Engineer: The target is a Photobacterium protein with an antitoxin Xre/MbcA/ParS-like toxin-binding domain: MNTEIVIATTLLRRWGIKASEIEQVLAKDDHQLDERINIIVKIHKLVYKKLGNSKAIKAFMAEPNHEAKWNGRQPRLMIASGSIDDLRDVLSFVEPK

The starting design is a 63-residue minibinder: SLETAEIAKILDDMSDEEFEKFLQEVFKKAKELLGTPEDKPFLSAEGEKILNNYLEEIYEKRQ

Predicted structure:
Amino acid sequence: MNTEIVIATTLLRRWGIKASEIEQVLAKDDHQLDERINIIVKIHKLVYKKLGNSKAIKAFMAEPNHEAKWNGRQPRLMIASGSIDDLRDVLSFVEPK
Amino acid sequence: SLETAEIAKILDDMSDEEFEKFLQEVFKKAKELLGTPEDKPFLSAEGEKILNNYLEEIYEKRQ
């Protein structure tokens, strides 16, 4: 059963990521799938803790970030890129220092 | 038990606040029953059954 995939899918959809992109990010034959799901859930937990409401989370996910590594990409585009390094970069950005 | 499409519908029908409460309870159950760190969902067949039972409870309460 893929209940964790459904939970991660729901998070990605609520962040405004398209269904086709979600299917690629959460590809079932990807050996990194478990790591991706865990990072996605942790990003949500940390962002919710900092921002406290869903509207602010959605605004964060859609706000272009002009840090050099992000090159003006929105957090949701980094998460949806398919690169595990981009996903880890979003996690690092939201983690407390 | 519930199919993937039924689970997705339950979750999609939740308000944002209900969904956050659901996630917090999932993290709590994973820690209590399997010892899983709070920031990791659990992946065992046992854990999947626990999650499905919780989703069934939510479904029944909404009937």

How does it sit?

Analyst: Three helices and their connecting loops meet the target. Binder Leu11, Phe19 and Phe22 cover the target helix bearing Val6, Ile7, Thr10 and Leu11, while binder Leu23 and Phe27 lie against target Val41, His44 and Lys45. The binder's third helix reaches target Thr3. All structures and binding outcomes here are computational estimates, and none has been measured.

Engineer: Binder Leu51, in that third helix, rests on target Thr3. What does p.Leu51Gln do?

Analyst: Predicted affinity is higher, and this mutant becomes the parent sequence. Gln51 touches target Glu4 and Ile7 as well as Thr3. An amide probably suits this partly polar patch better than leucine does.

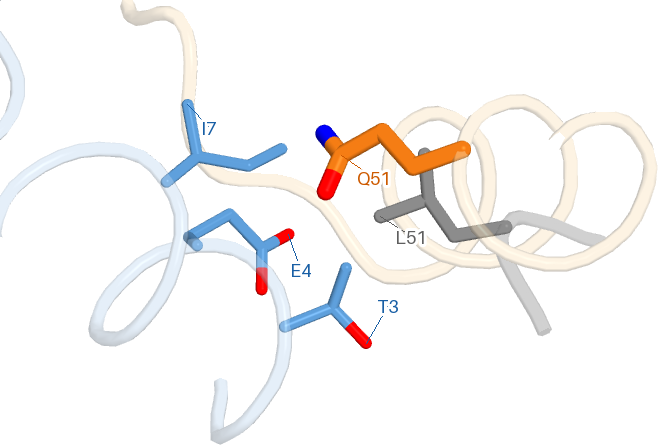
The p.Leu51Gln substitution beside target Thr3, Glu4 and Ile7, with the old side chain gray, the new one orange and target residues blue. These views use one predicted model apiece and draw its polar contacts as dashes; some don't hold up in repeat predictions, and the text doesn't count them.

Engineer: Thr4, in the binder's first helix, grazes target Asn2 and Val6. How about p.Thr4Glu?

Analyst: It ranks lower, so Thr4 stays. Glu4 sits against both residues and forms a salt bridge with target Lys28. The added contacts don't explain the decline.

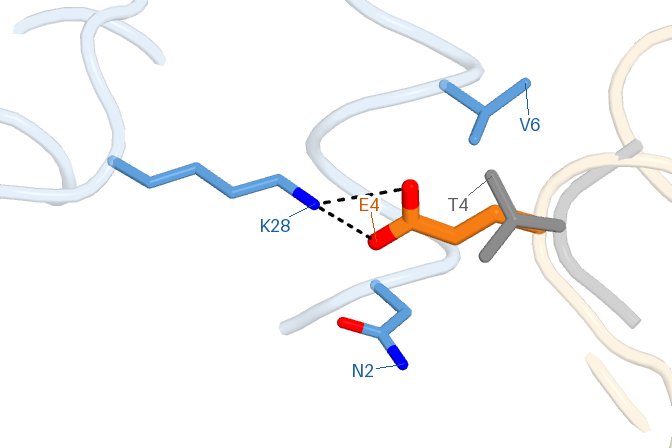
The p.Thr4Glu substitution with target Asn2, Val6 and Lys28.

Engineer: Binder Glu38, in a loop, has no steady partner in the parent sequence. And p.Glu38Asp?

Analyst: Predicted affinity hardly moves, and Glu38 is retained. The shorter acid only brushes target Lys45, so little seems to be gained or lost.

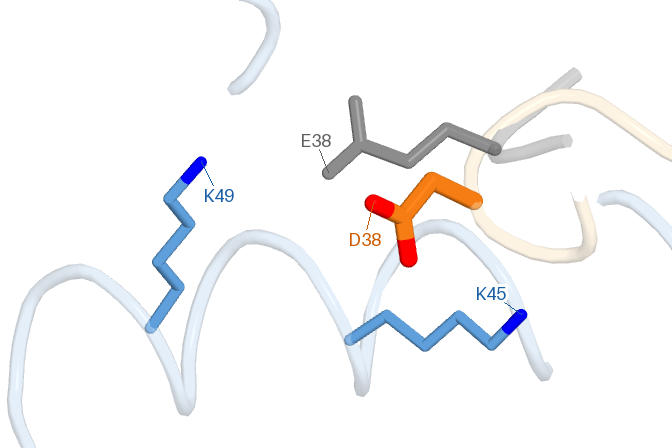
The p.Glu38Asp substitution with target Lys45 and Lys49.

Engineer: Asp12, in the binder's first helix, makes a salt bridge with target Arg13. What if p.Asp12Lys reverses the charge?

Analyst: The mutant ranks about level and isn't adopted. The bridge disappears, and Lys12 just skims target Arg14. That pairing apparently contributes little, perhaps because water competes for it.

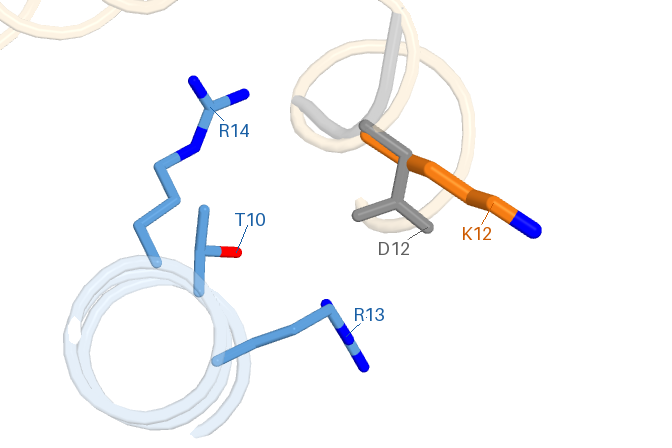
The p.Asp12Lys substitution with target Thr10, Arg13 and Arg14.

Engineer: Binder Gln51 lies against target Thr3, Glu4 and Ile7. What happens with p.Gln51Arg?

Analyst: Predicted affinity is lower, so glutamine stays. Arg51 gains a salt bridge to target Glu4 and a hydrogen bond to Thr3, but binder Glu48 loses contact with target Met1 and Asn2, and binder Asn52 loses its bond to Thr3. The longer side chain may unsettle its neighbours.

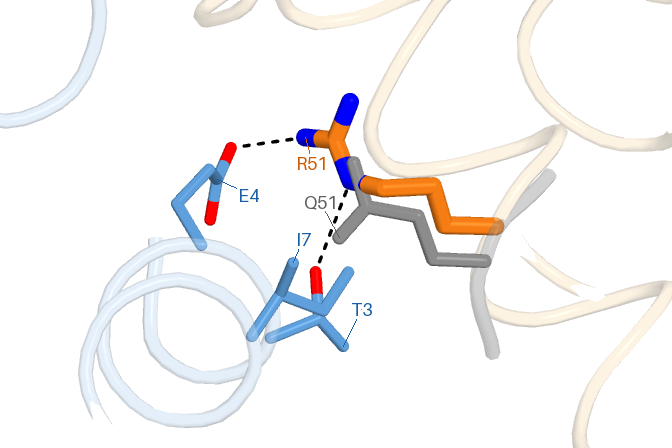
The p.Gln51Arg substitution with target Thr3, Glu4 and Ile7.

Engineer: Binder Leu11 covers target Val6, Ile7 and Thr10, its backbone bonding to Arg14. Binder Asn52 hydrogen-bonds to target Thr3. How does p.Leu11Pro/p.Asn52Ala fare?

Analyst: It ranks far lower, and neither substitution is kept. The prediction gives no reliable arrangement from which to read contacts. Proline could distort the first helix, and alanine lacks asparagine's bonding side chain, but their effects can't be separated.

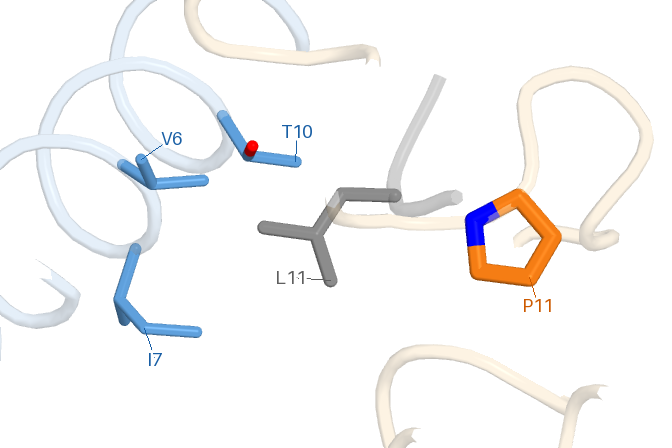
The p.Leu11Pro substitution with target Val6, Ile7 and Thr10.

Engineer: And p.Leu11Met alone, at that same nonpolar contact?

Analyst: Predicted affinity drops, leaving leucine in place. Met11 keeps target Val6, Ile7 and the backbone bond to Arg14, but loses Thr10. Binder Leu23 also trades target His44 for Ile7, and binder Glu48 lets go of Met1 and Asn2. Leucine's branched shape likely fits this surface better.

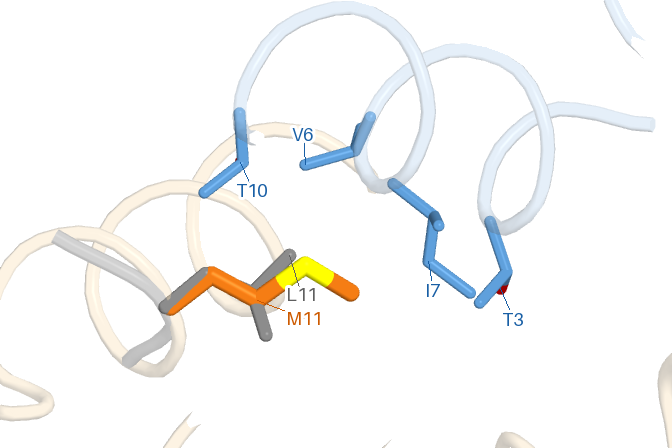
The p.Leu11Met substitution with target Thr3, Val6, Ile7 and Thr10.

Engineer: Binder Glu38 still has no steady contact. What about a ring there, p.Glu38Tyr?

Analyst: The ranking is essentially unchanged, and the parent sequence stands. Tyr38 only grazes target Lys45, as aspartate did, suggesting a tolerant position in this background.

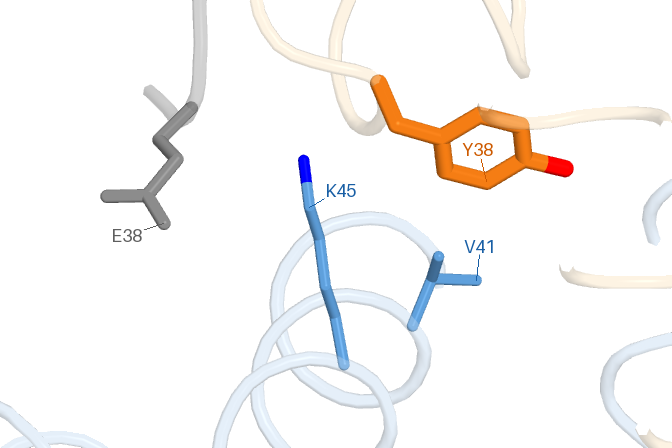
The p.Glu38Tyr substitution near target Val41 and Lys45, with the old binder laid onto the new pose.

Engineer: Leu43, in the same binder loop, contacts target Glu4, Asp34, Ile37 and Asn38, with a backbone bond to Asn38. What does p.Leu43Ala give?

Analyst: Higher predicted affinity, making this the new parent sequence. Ala43 keeps Asp34, Ile37 and the backbone bond but no longer touches Glu4, whose backbone now bonds to binder Gln51. Removing nonpolar bulk from a largely polar spot may let the binder settle better.

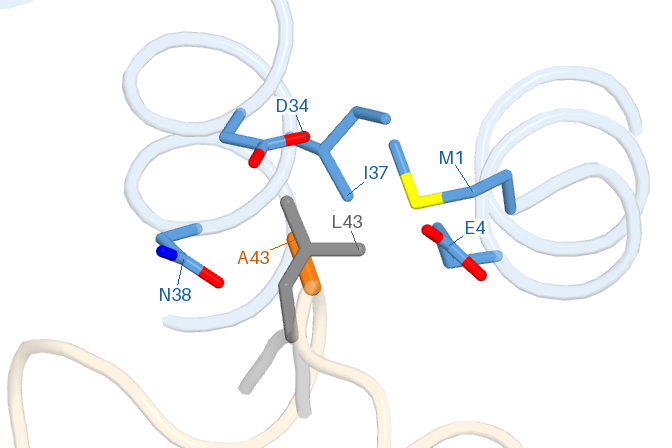
The p.Leu43Ala substitution with target Met1, Glu4, Asp34, Ile37 and Asn38.

Engineer: Leu55, in the binder's third helix, makes only glancing contact with target Thr3. How does p.Leu55Thr compare?

Analyst: It ranks far lower and is dropped. Thr55 has the same faint contact, so the interface offers no explanation. Leucine may support the binder's own fold, which the smaller, less helix-friendly threonine could weaken.

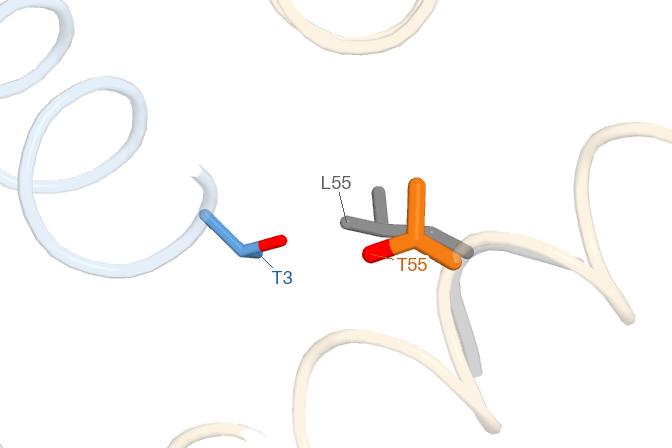
The p.Leu55Thr substitution with target Thr3.

Engineer: Binder Phe42 reaches from the loop to target Glu4, Ile7, Ile37 and Val41. And p.Phe42Leu?

Analyst: Predicted affinity falls sharply, so Phe42 remains. Leu42 holds Ile7 and Val41 and adds a backbone bond to Asn38, but loses Glu4 and Ile37. Binder Glu48 also releases target Thr3. The ring seems necessary to span the two target helices.

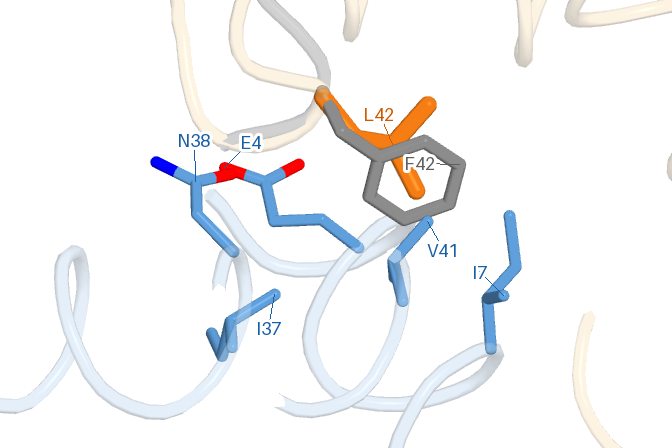
The p.Phe42Leu substitution with target Glu4, Ile7, Ile37, Asn38 and Val41.

Engineer: Phe22, in the binder's second helix, rests on target Ile7, and binder Gln51 touches Thr3, Glu4 and Ile7. What about p.Phe22Trp/p.Gln51Arg?

Analyst: This mutant ranks far lower and is set aside. Trp22 still meets Ile7, but Arg51 scarcely reaches Thr3 and Glu4, and binder Glu48 loses its bonds to Thr3. Arginine was unfavourable in an earlier background, but tryptophan's share is unknown.

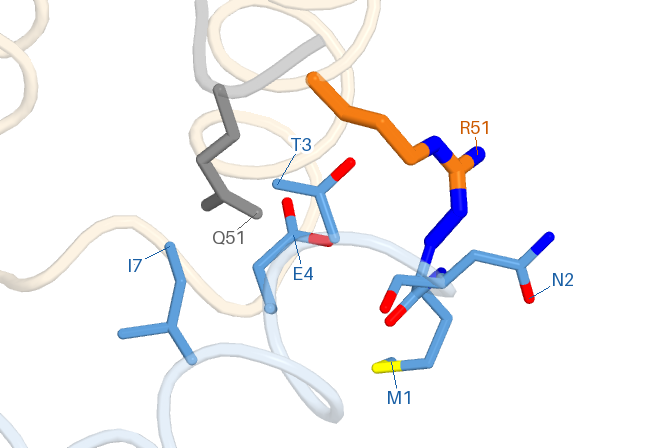
The p.Gln51Arg substitution with target Met1, Asn2, Thr3, Glu4 and Ile7.

Engineer: Binder Gln24, also in the second helix, leans on target Tyr48. How does p.Gln24Met do?

Analyst: Predicted affinity is about the same, and Gln24 stays. Methionine leans on the same ring, so a side chain of similar length seems to serve whether polar or not.

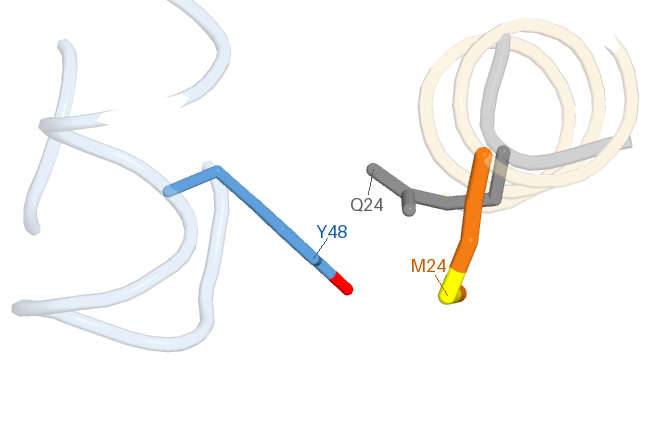
The p.Gln24Met substitution with target Tyr48.

Engineer: Binder Asp12 pairs with target Arg13. Binder Glu48 bonds to the backbone of target Met1, Asn2 and Thr3 and to Thr3's side chain, while lying near the like-charged Glu4. What comes of p.Asp12Leu/p.Glu48Gln?

Analyst: Predicted affinity is far lower, and both are rejected. Leu12 merely brushes target Thr10, Arg13 and Arg14. Gln48 bonds to Met1 and Glu4 but loses Asn2 and Thr3. Since position 12 tolerated lysine, I suspect the loss of an acid capping the start of the target helix, though no mutant isolates it.

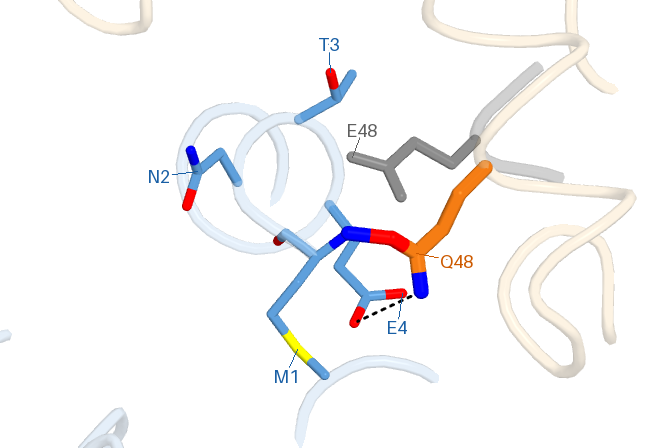
The p.Glu48Gln substitution with target Met1, Asn2, Thr3 and Glu4.

Engineer: Binder Gln51 touches target Thr3, Glu4 and Ile7 and bonds to Glu4's backbone. With Ala43 present, what does the reversion p.Gln51Leu do?

Analyst: It ranks far lower, so Gln51 is kept. Leucine touches Thr3 and Ile7 but loses Glu4, and binder Ala43 loses its backbone bond to target Asn38. This supports the idea that the site favours a neutral polar tip.

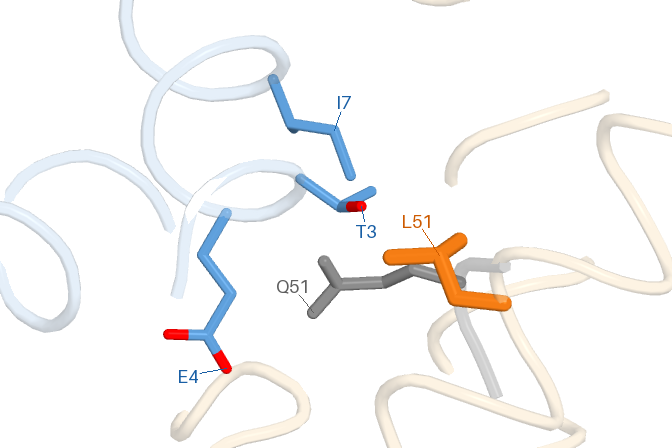
The p.Gln51Leu substitution with target Thr3, Glu4 and Ile7.

Engineer: Phe27, in the binder's second helix, lies on target Val41 and Lys45, while binder Pro41 now has no steady contact. And p.Phe27Tyr/p.Pro41Ala?

Analyst: Predicted affinity is higher, and both are carried forward. Tyr27 keeps those contacts and adds target His44, with a hydrogen bond. Ala41 just grazes target Asn38, while binder Glu38 gains a salt bridge to target Lys45. The hydroxyl or a more flexible loop could be responsible, and neither can be credited alone.

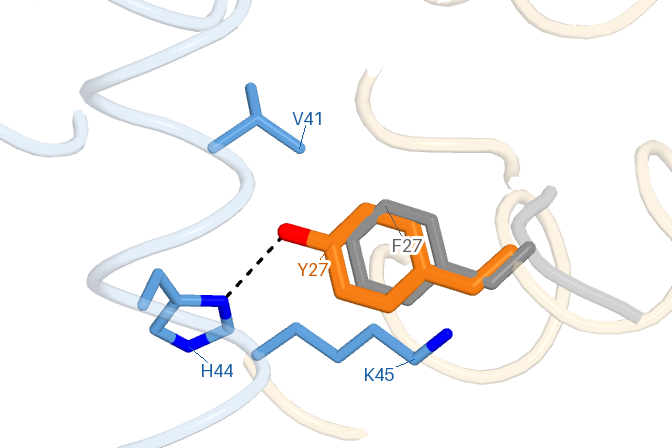
The p.Phe27Tyr substitution with target Val41, His44 and Lys45.

Engineer: Which design is best overall?

Analyst: That mutant, which carries p.Phe27Tyr/p.Pro41Ala/p.Leu43Ala/p.Leu51Gln. It ranks far higher than the start, with a confidently predicted interface: SLETAEIAKILDDMSDEEFEKFLQEVYKKAKELLGTPEDKAFASAEGEKIQNNYLEEIYEKRQ

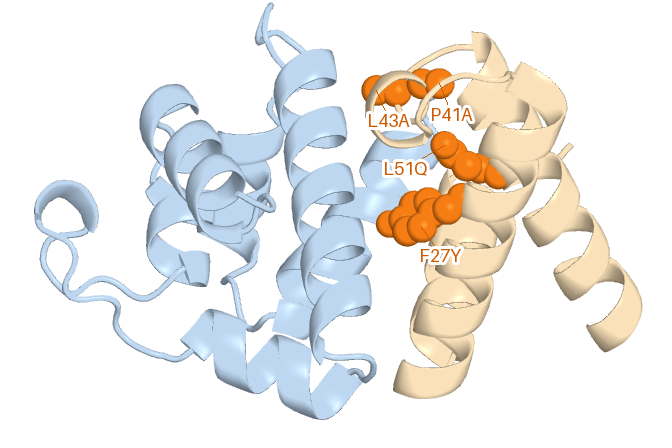
The whole final complex, target pale blue and binder pale orange, with side chains that differ from the start as orange spheres.

Engineer: What does this target want from a binder?

Analyst: The predictions favour well-fitted nonpolar side chains over target Val6, Ile7, Thr10, Ile37 and Val41, notably binder Leu11 and Phe42. Around target Thr3 and Glu4 they favour polar partners: Gln51 and probably Glu48, with Asn52 alongside. They prefer a small residue at binder position 43, leucine at 55 and, jointly, Tyr27 and Ala41. Binder positions 12, 24 and 38 tolerate the single substitutions tried.

They argue against shrinking Phe42, replacing Leu11, putting arginine or leucine at 51, or disturbing Glu48's hold on the target's N-terminus. An extra salt bridge is no guarantee, since binder Glu4 and Arg51 each form one and still lower predicted affinity.